# Mutating a minibinder against a DUF1573 domain-containing protein from Segatella buccae

Target sequence: MIKDENWEWKFIFKEKKKILLHQYKDTITTFFDYYNYTDKVQLIDTIKTSCGCTKVRYPHKPIRVGEKGKIFISIDVTNDSGYFGKTIAVYFHEQKPIMLRVLGKKEYRETRIDN

Starting minibinder: SLREEFEELLEYAKKNMPGFLDPDHLRMLEGALNDEDMMEAFIEVLKDFREFYEEEEEKEEEEQ

All structures and binding effects described here are computed; none has been measured.

## Step 1: V45I/F49Q/E56S

Binder mutations V45I/F49Q/E56S are predicted to impair binding severely relative to the parent, the best design so far. All lie in helix 3, where V45 meets target M99 and R101, F49 covers target G85 and L103, and E56 touches target Y83. The variant cannot be placed reliably, so blame cannot be assigned.

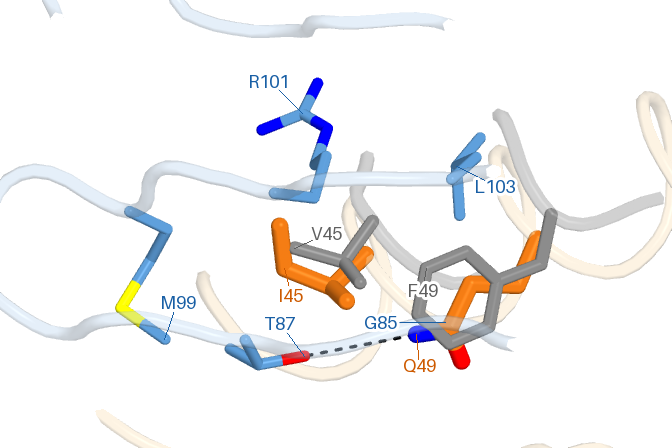
F49Q and V45I near target G85, M99, R101 and L103, with old side chains gray, new ones orange and target residues blue. Each close-up shows one of several predicted models, with close polar atoms joined by dashes; a bond that most other predictions lack is treated as absent in the text.

## Step 2: F20Y/M38N/F49N

F20Y/M38N/F49N gives a poorer predicted binder. Each position loses touch with part of the target: loop residue 20 with F84, residue 38 with Y91 and M99, and residue 49 with G85. Short, polar asparagines probably cover this surface less well than the hydrophobic side chains they replace.

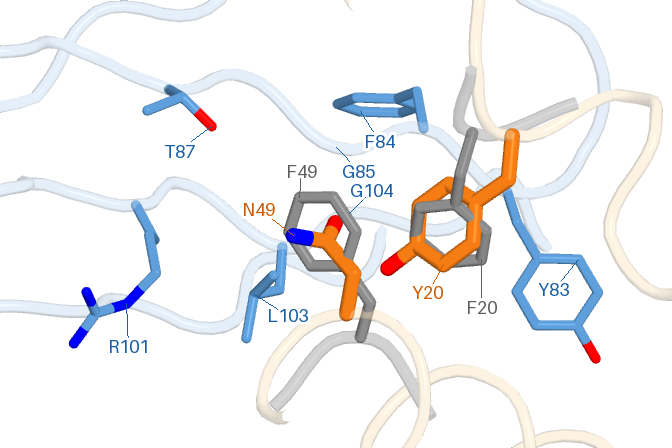
F20Y and F49N beside target Y83, F84, G85 and L103.

## Step 3: F20W/E51S/F52L

With F20W/E51S/F52L, the design is far less likely to bind, by the model, and its pose is uncertain. E51 only grazes target K17 in the parent, but F20 lies along target Y83, F84 and G85, and F52 in helix 3 spans target I19, Y83, L103 and G104. Enlarging one ring or replacing the other could spoil the fit.

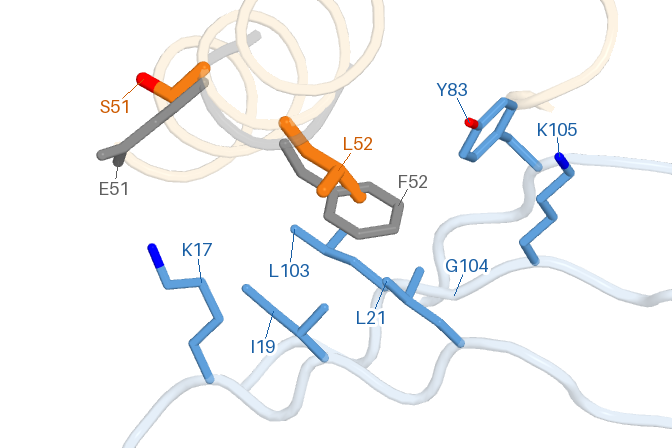
F52L and E51S near target K17, I19, Y83 and L103.

## Step 4: E44K/D48Y/F49Y

A much poorer predicted binder results from E44K/D48Y/F49Y, with no dependable pose. In the parent's helix 3, E44 forms a salt bridge with target K16, and D48 with target K17 and R101. Removing both acids and adding a lysine plausibly clashes with this positive patch, although the new hydroxyl at 49 may contribute.

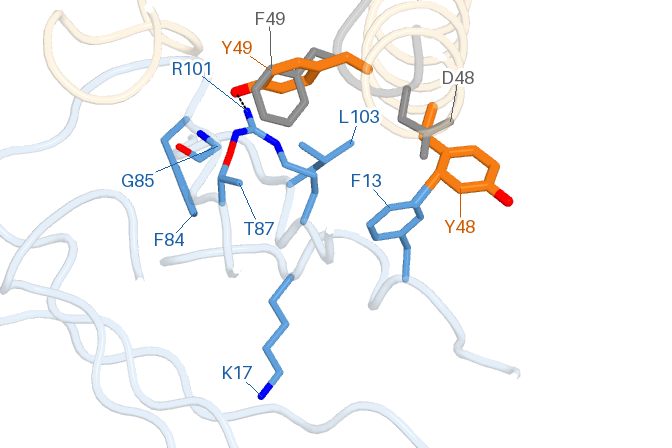
F49Y and D48Y near target K17, G85, R101 and L103.

## Step 5: F52D/Y53L/E56F

F52D/Y53L/E56F is predicted to impair binding greatly, leaving the complex ill-defined. All three original side chains touch target Y83. Aspartate at 52 seems especially unsuitable, since it would put a charge against nonpolar target I19 and L103, but its effect is not isolated.

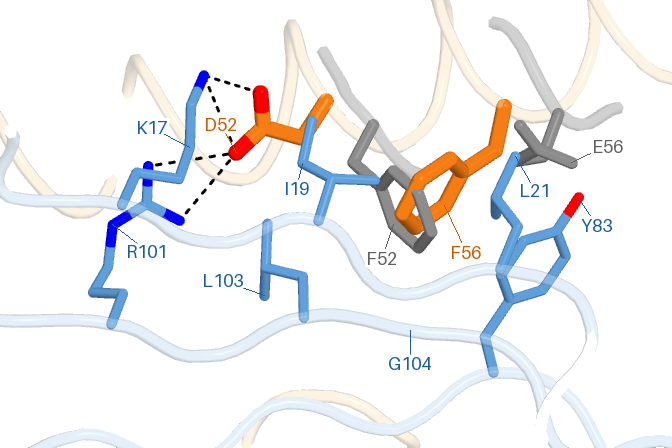
F52D and E56F near target I19, L21, Y83 and L103.

## Step 6: G19S/D37Y/F49M

G19S/D37Y/F49M is predicted to improve binding and becomes the parent. In the binder's loop, S19 hydrogen-bonds to the backbone of target Y83, which glycine only brushed. Y37 in helix 3 keeps aspartate's contact with target K96, extends over P97 and hydrogen-bonds to that proline's backbone. Binder D22 also gains a salt bridge to target K86.

M49 hardly reaches target L103, so a ring at 49 appears dispensable. The new hydrogen bonds may explain the gain, but no mutation can be credited alone.

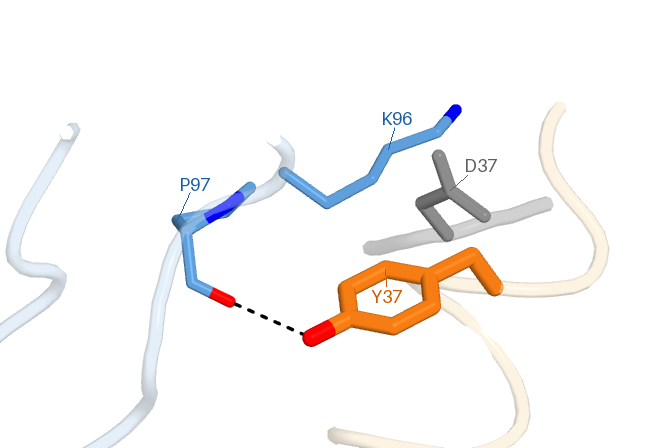
D37Y beside target K96 and P97.

## Step 7: F52N

F52N alone makes the design far less likely to bind, by the model, and no reliable pose remains. The parent's phenylalanine nestles among target I19, L21, Y83, L103 and G104. A small amide probably cannot fill this largely hydrophobic site, and this single mutation marks F52 as a predicted anchor.

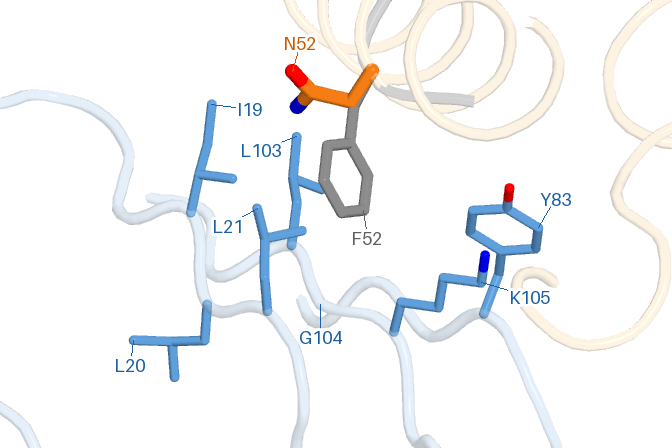
F52N near target I19, L21, Y83 and L103, with the variant laid onto the parent's pose.

## Step 8: F20H/E44S/E56D

The F20H/E44S/E56D variant is a far poorer predicted binder, with an unresolved position on the target. E44 has only a marginal contact in this parent, with target R101. Likelier causes are the more polar ring at 20, facing target Y83 to G85, or the shorter acid at 56, where glutamate reaches target L21 and Y83.

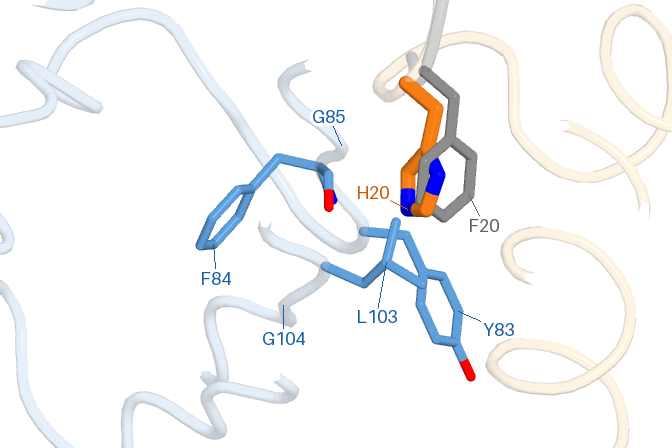
F20H near target Y83, F84 and G85.

## Step 9: F20N

On its own, F20N is predicted to impair binding. Asparagine still touches target F84 and G85 and adds a hydrogen bond to the G85 backbone, but it loses target Y83. The new bond apparently does not repay the loss of a broad nonpolar ring.

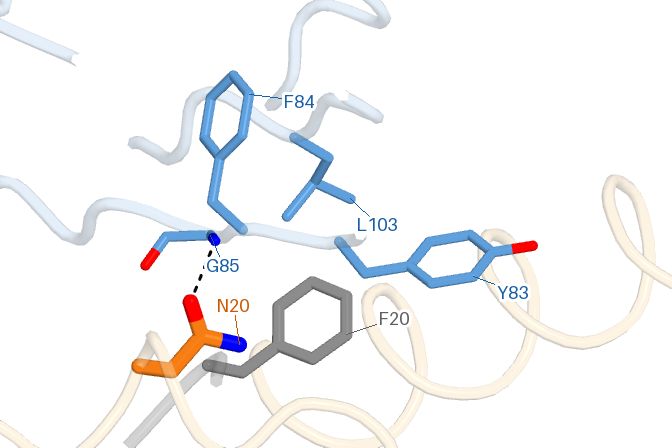
F20N beside target Y83, F84 and G85.

## Step 10: D22I/Y37E/E60Y

D22I/Y37E/E60Y leaves the design less likely to bind, by the model. Loop residue 22 stays against target C51 and sheds a possible repulsion with target D80, but forfeits its salt bridge to target K86. E37 gives up target P97 and only skims K96, while Y60 loses the salt bridge to target K105. These lost polar links probably share the cost.

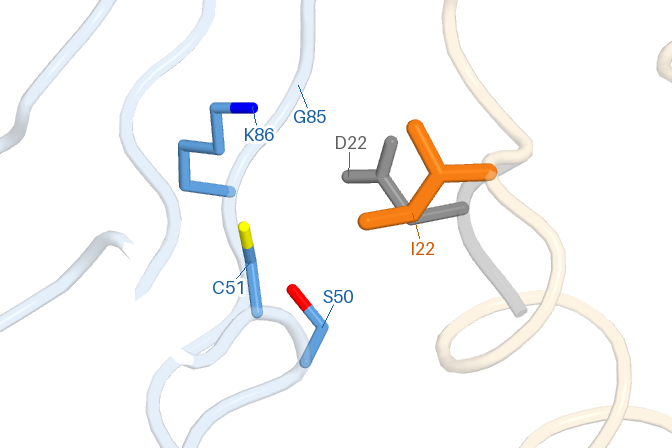
D22I near target C51 and K86.

## Step 11: F42K/Y53N/E60Y

Predicted binding is sharply impaired by F42K/Y53N/E60Y, all in helix 3. K42 still touches target M99, but brings a charge to a nonpolar neighbor. N53 no longer holds target Y83, and Y60 again finds no lasting partner in place of target K105. Any of these could contribute.

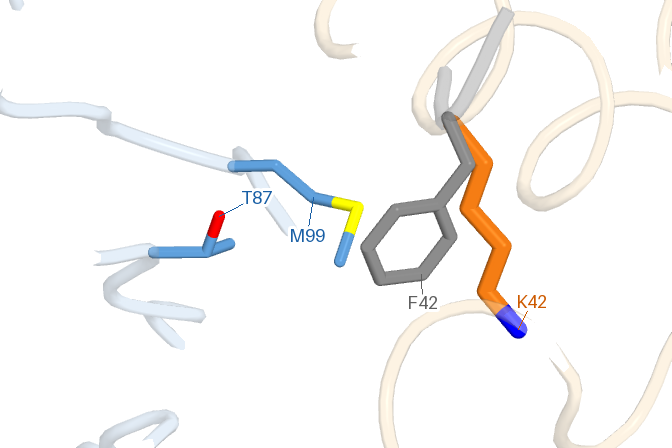
F42K beside target T87 and M99.

## Step 12: D24G

D24G yields a better predicted binder and is carried forward. Aspartate in helix 2 rests against target S50, which glycine scarcely touches, and binder D22 also loses its contacts. In exchange, binder H25 gains target K86, M28 gains T87, and M38 regains M99. Removing the side chain may let the helix settle better against the target's strands.

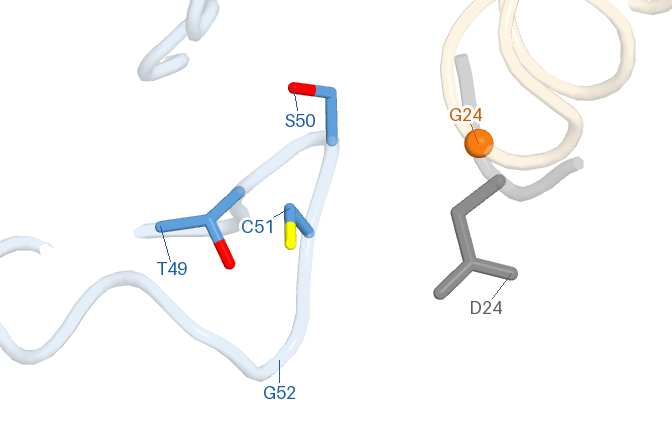
D24G near target T49, S50 and C51.

## Step 13: D48E

Despite conserving the charge, D48E is predicted to impair binding. Glutamate keeps the salt bridge to target R101 and adds contact with target K16 and R101, so the contacts do not explain the result. The longer, more flexible side chain may cost more to hold in place.

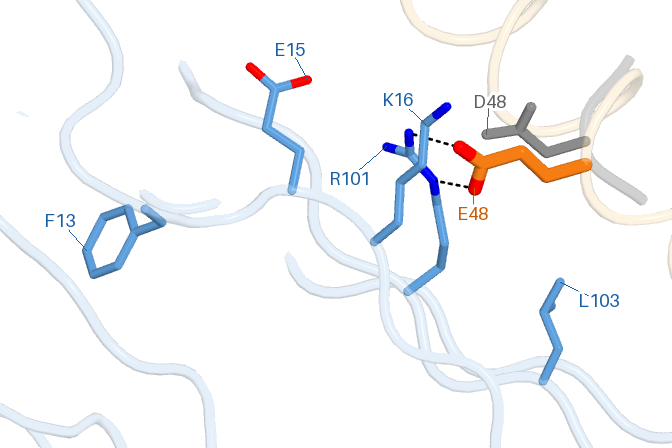
D48E beside target K16 and R101.

## Step 14: S19E/D35W/Y37W

By the model, S19E/D35W/Y37W is less likely to bind. E19 still touches target Y83, and W37 still covers target K96 and P97, but both lose their hydrogen bonds to the target's backbone. Loop residue W35 finds no stable contact, and binder M38 loses target P97 and M99. The result is consistent with useful roles for the S19 and Y37 hydroxyls.

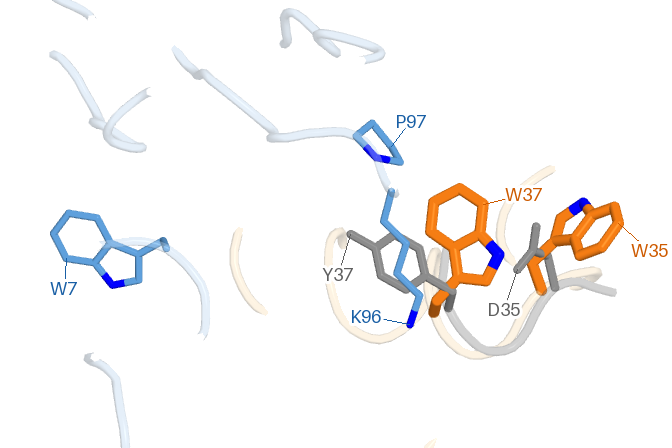
Y37W and D35W near target K96 and P97.

## Step 15: E55L

E55L leaves predicted binding essentially unchanged, and the parent is retained. Neither side chain at this helix 3 position engages the target consistently, so the added hydrophobic surface presumably has nothing to cover.

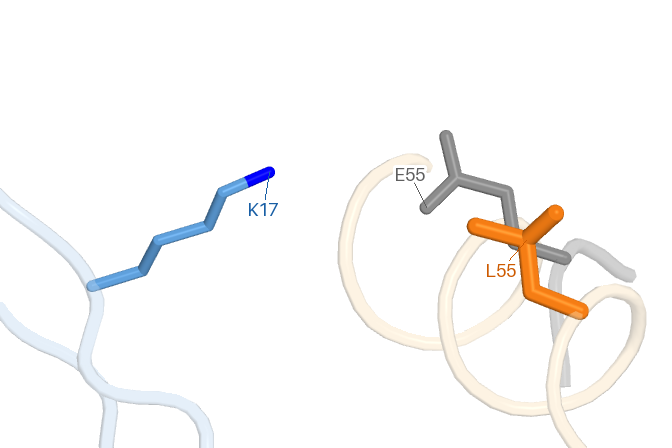
E55L with target K17.

## Step 16: V45E/F52Y/E60D

V45E/F52Y/E60D produces a much poorer predicted binder that lacks a credible pose. It puts a charge where valine rests against target R101, shortens the acid paired with target K105, and adds a hydroxyl to the ring contacting target Y83 and L103. That site may have no room for a hydroxyl, though the accompanying mutations leave this open.

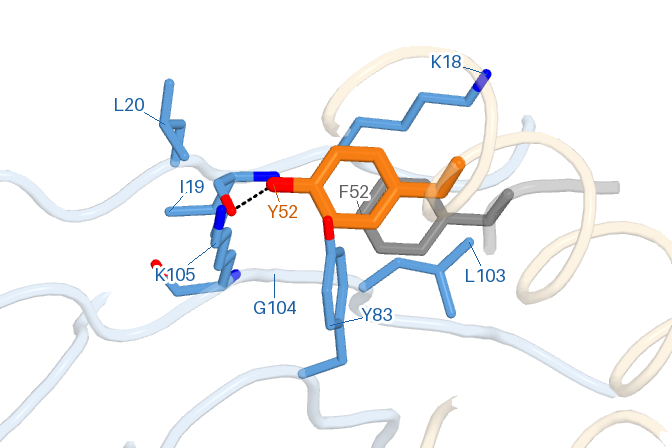
F52Y near target Y83, L103, G104 and K105.

## Step 17: L21M/Y53F/E57T

L21M/Y53F/E57T is more likely to bind, by the model, and becomes the parent. Binder loop residue 21 has no persistent target contact before or after. F53 keeps tyrosine's contact with target Y83, suggesting that the hydroxyl is unnecessary. T57 lies against Y83 and hydrogen-bonds to it through the binder's backbone, replacing glutamate's hydrogen bond.

Binder E60 now also bonds to Y83, and binder D35 forms a salt bridge with target K96. A closer fit around Y83 is a plausible explanation, although the mutations are not separated.

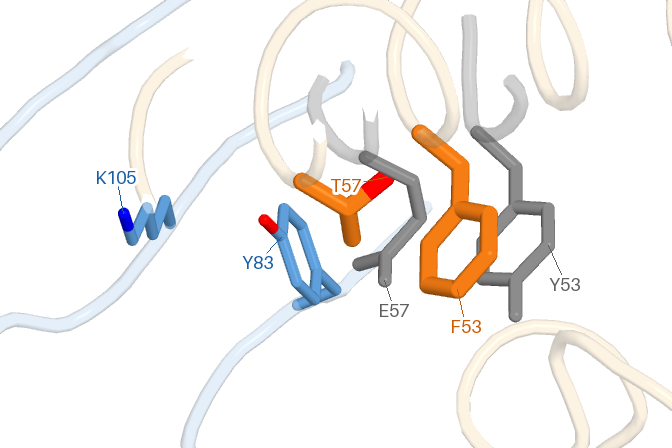
E57T and Y53F near target Y83 and K105.

## Step 18: V45F/D48E/F52P

V45F/D48E/F52P is predicted to impair binding drastically, and no trustworthy pose emerges. Proline removes the anchoring ring from target I19, L21, Y83, L103 and G104 and may kink helix 3. The variant also adds bulk beside target R101 and repeats D48E, which is unfavorable alone.

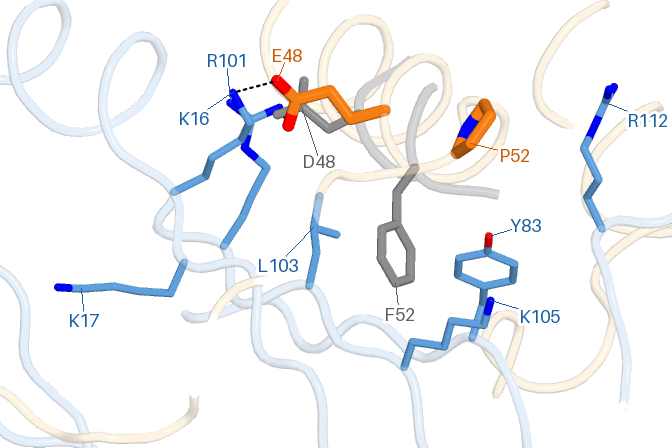
F52P and D48E near target K17, Y83, R101 and L103.

## Step 19: H25P

With H25P, the design becomes a far poorer predicted binder. Histidine in helix 2 touches target S50, K86 and T87 and hydrogen-bonds to T87, whereas proline retains only S50. Binder M28 also loses target T49 and T87, and M38 loses M99, suggesting that the disturbance spreads beyond the missing hydrogen bond.

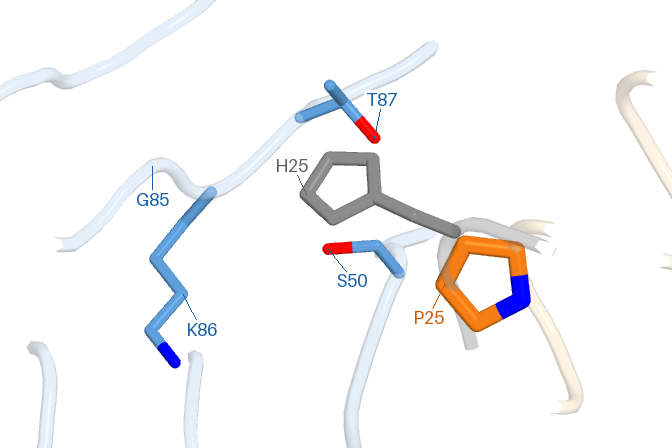
H25P near target S50, K86 and T87.

## The final design and what this target wants

The best design is that of step 17. It carries G19S/L21M/D24G/D37Y/F49M/Y53F/E57T and is a far better predicted binder than the start, with a confidently modelled interface.

Final minibinder: SLREEFEELLEYAKKNMPSFMDPGHLRMLEGALNDEYMMEAFIEVLKDMREFFEEETEKEEEEQ

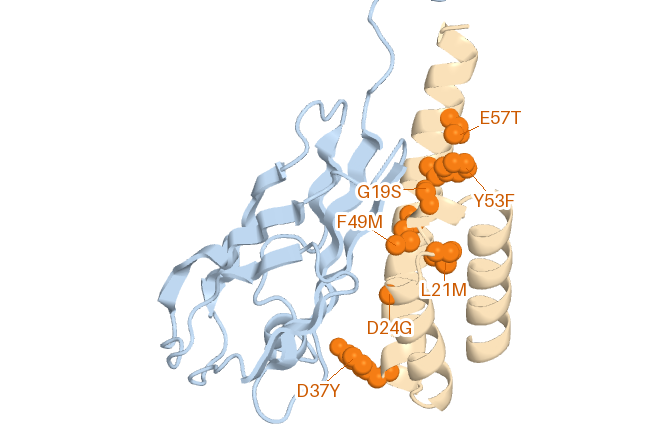
The final complex, with the target pale blue, the binder pale orange and side chains that differ from the start as orange spheres.

The predictions favor a binder that surrounds target Y83 and covers the neighboring strands. Single mutations support phenylalanine at 52 for the hydrophobic site around target I19, L21 and L103, phenylalanine at 20 over target Y83 to G85, and histidine at 25 for target T87. They also favor glycine over aspartate at 24, and aspartate over glutamate at 48, facing target K17 and R101.

Evidence from combined mutations is less certain. It favors S19 and Y37 for hydrogen bonds to the target's backbone, F53 and T57 against target Y83, nonpolar M38 and F42 near target M99, valine at 45 beside target R101, and E60 opposite target K105.

The predictions argue against replacing F52, putting small polar residues at 20 or proline at 25, and stripping acids from opposite the target's lysines and arginine. Added bulk or an extra contact does not by itself make a better predicted binder.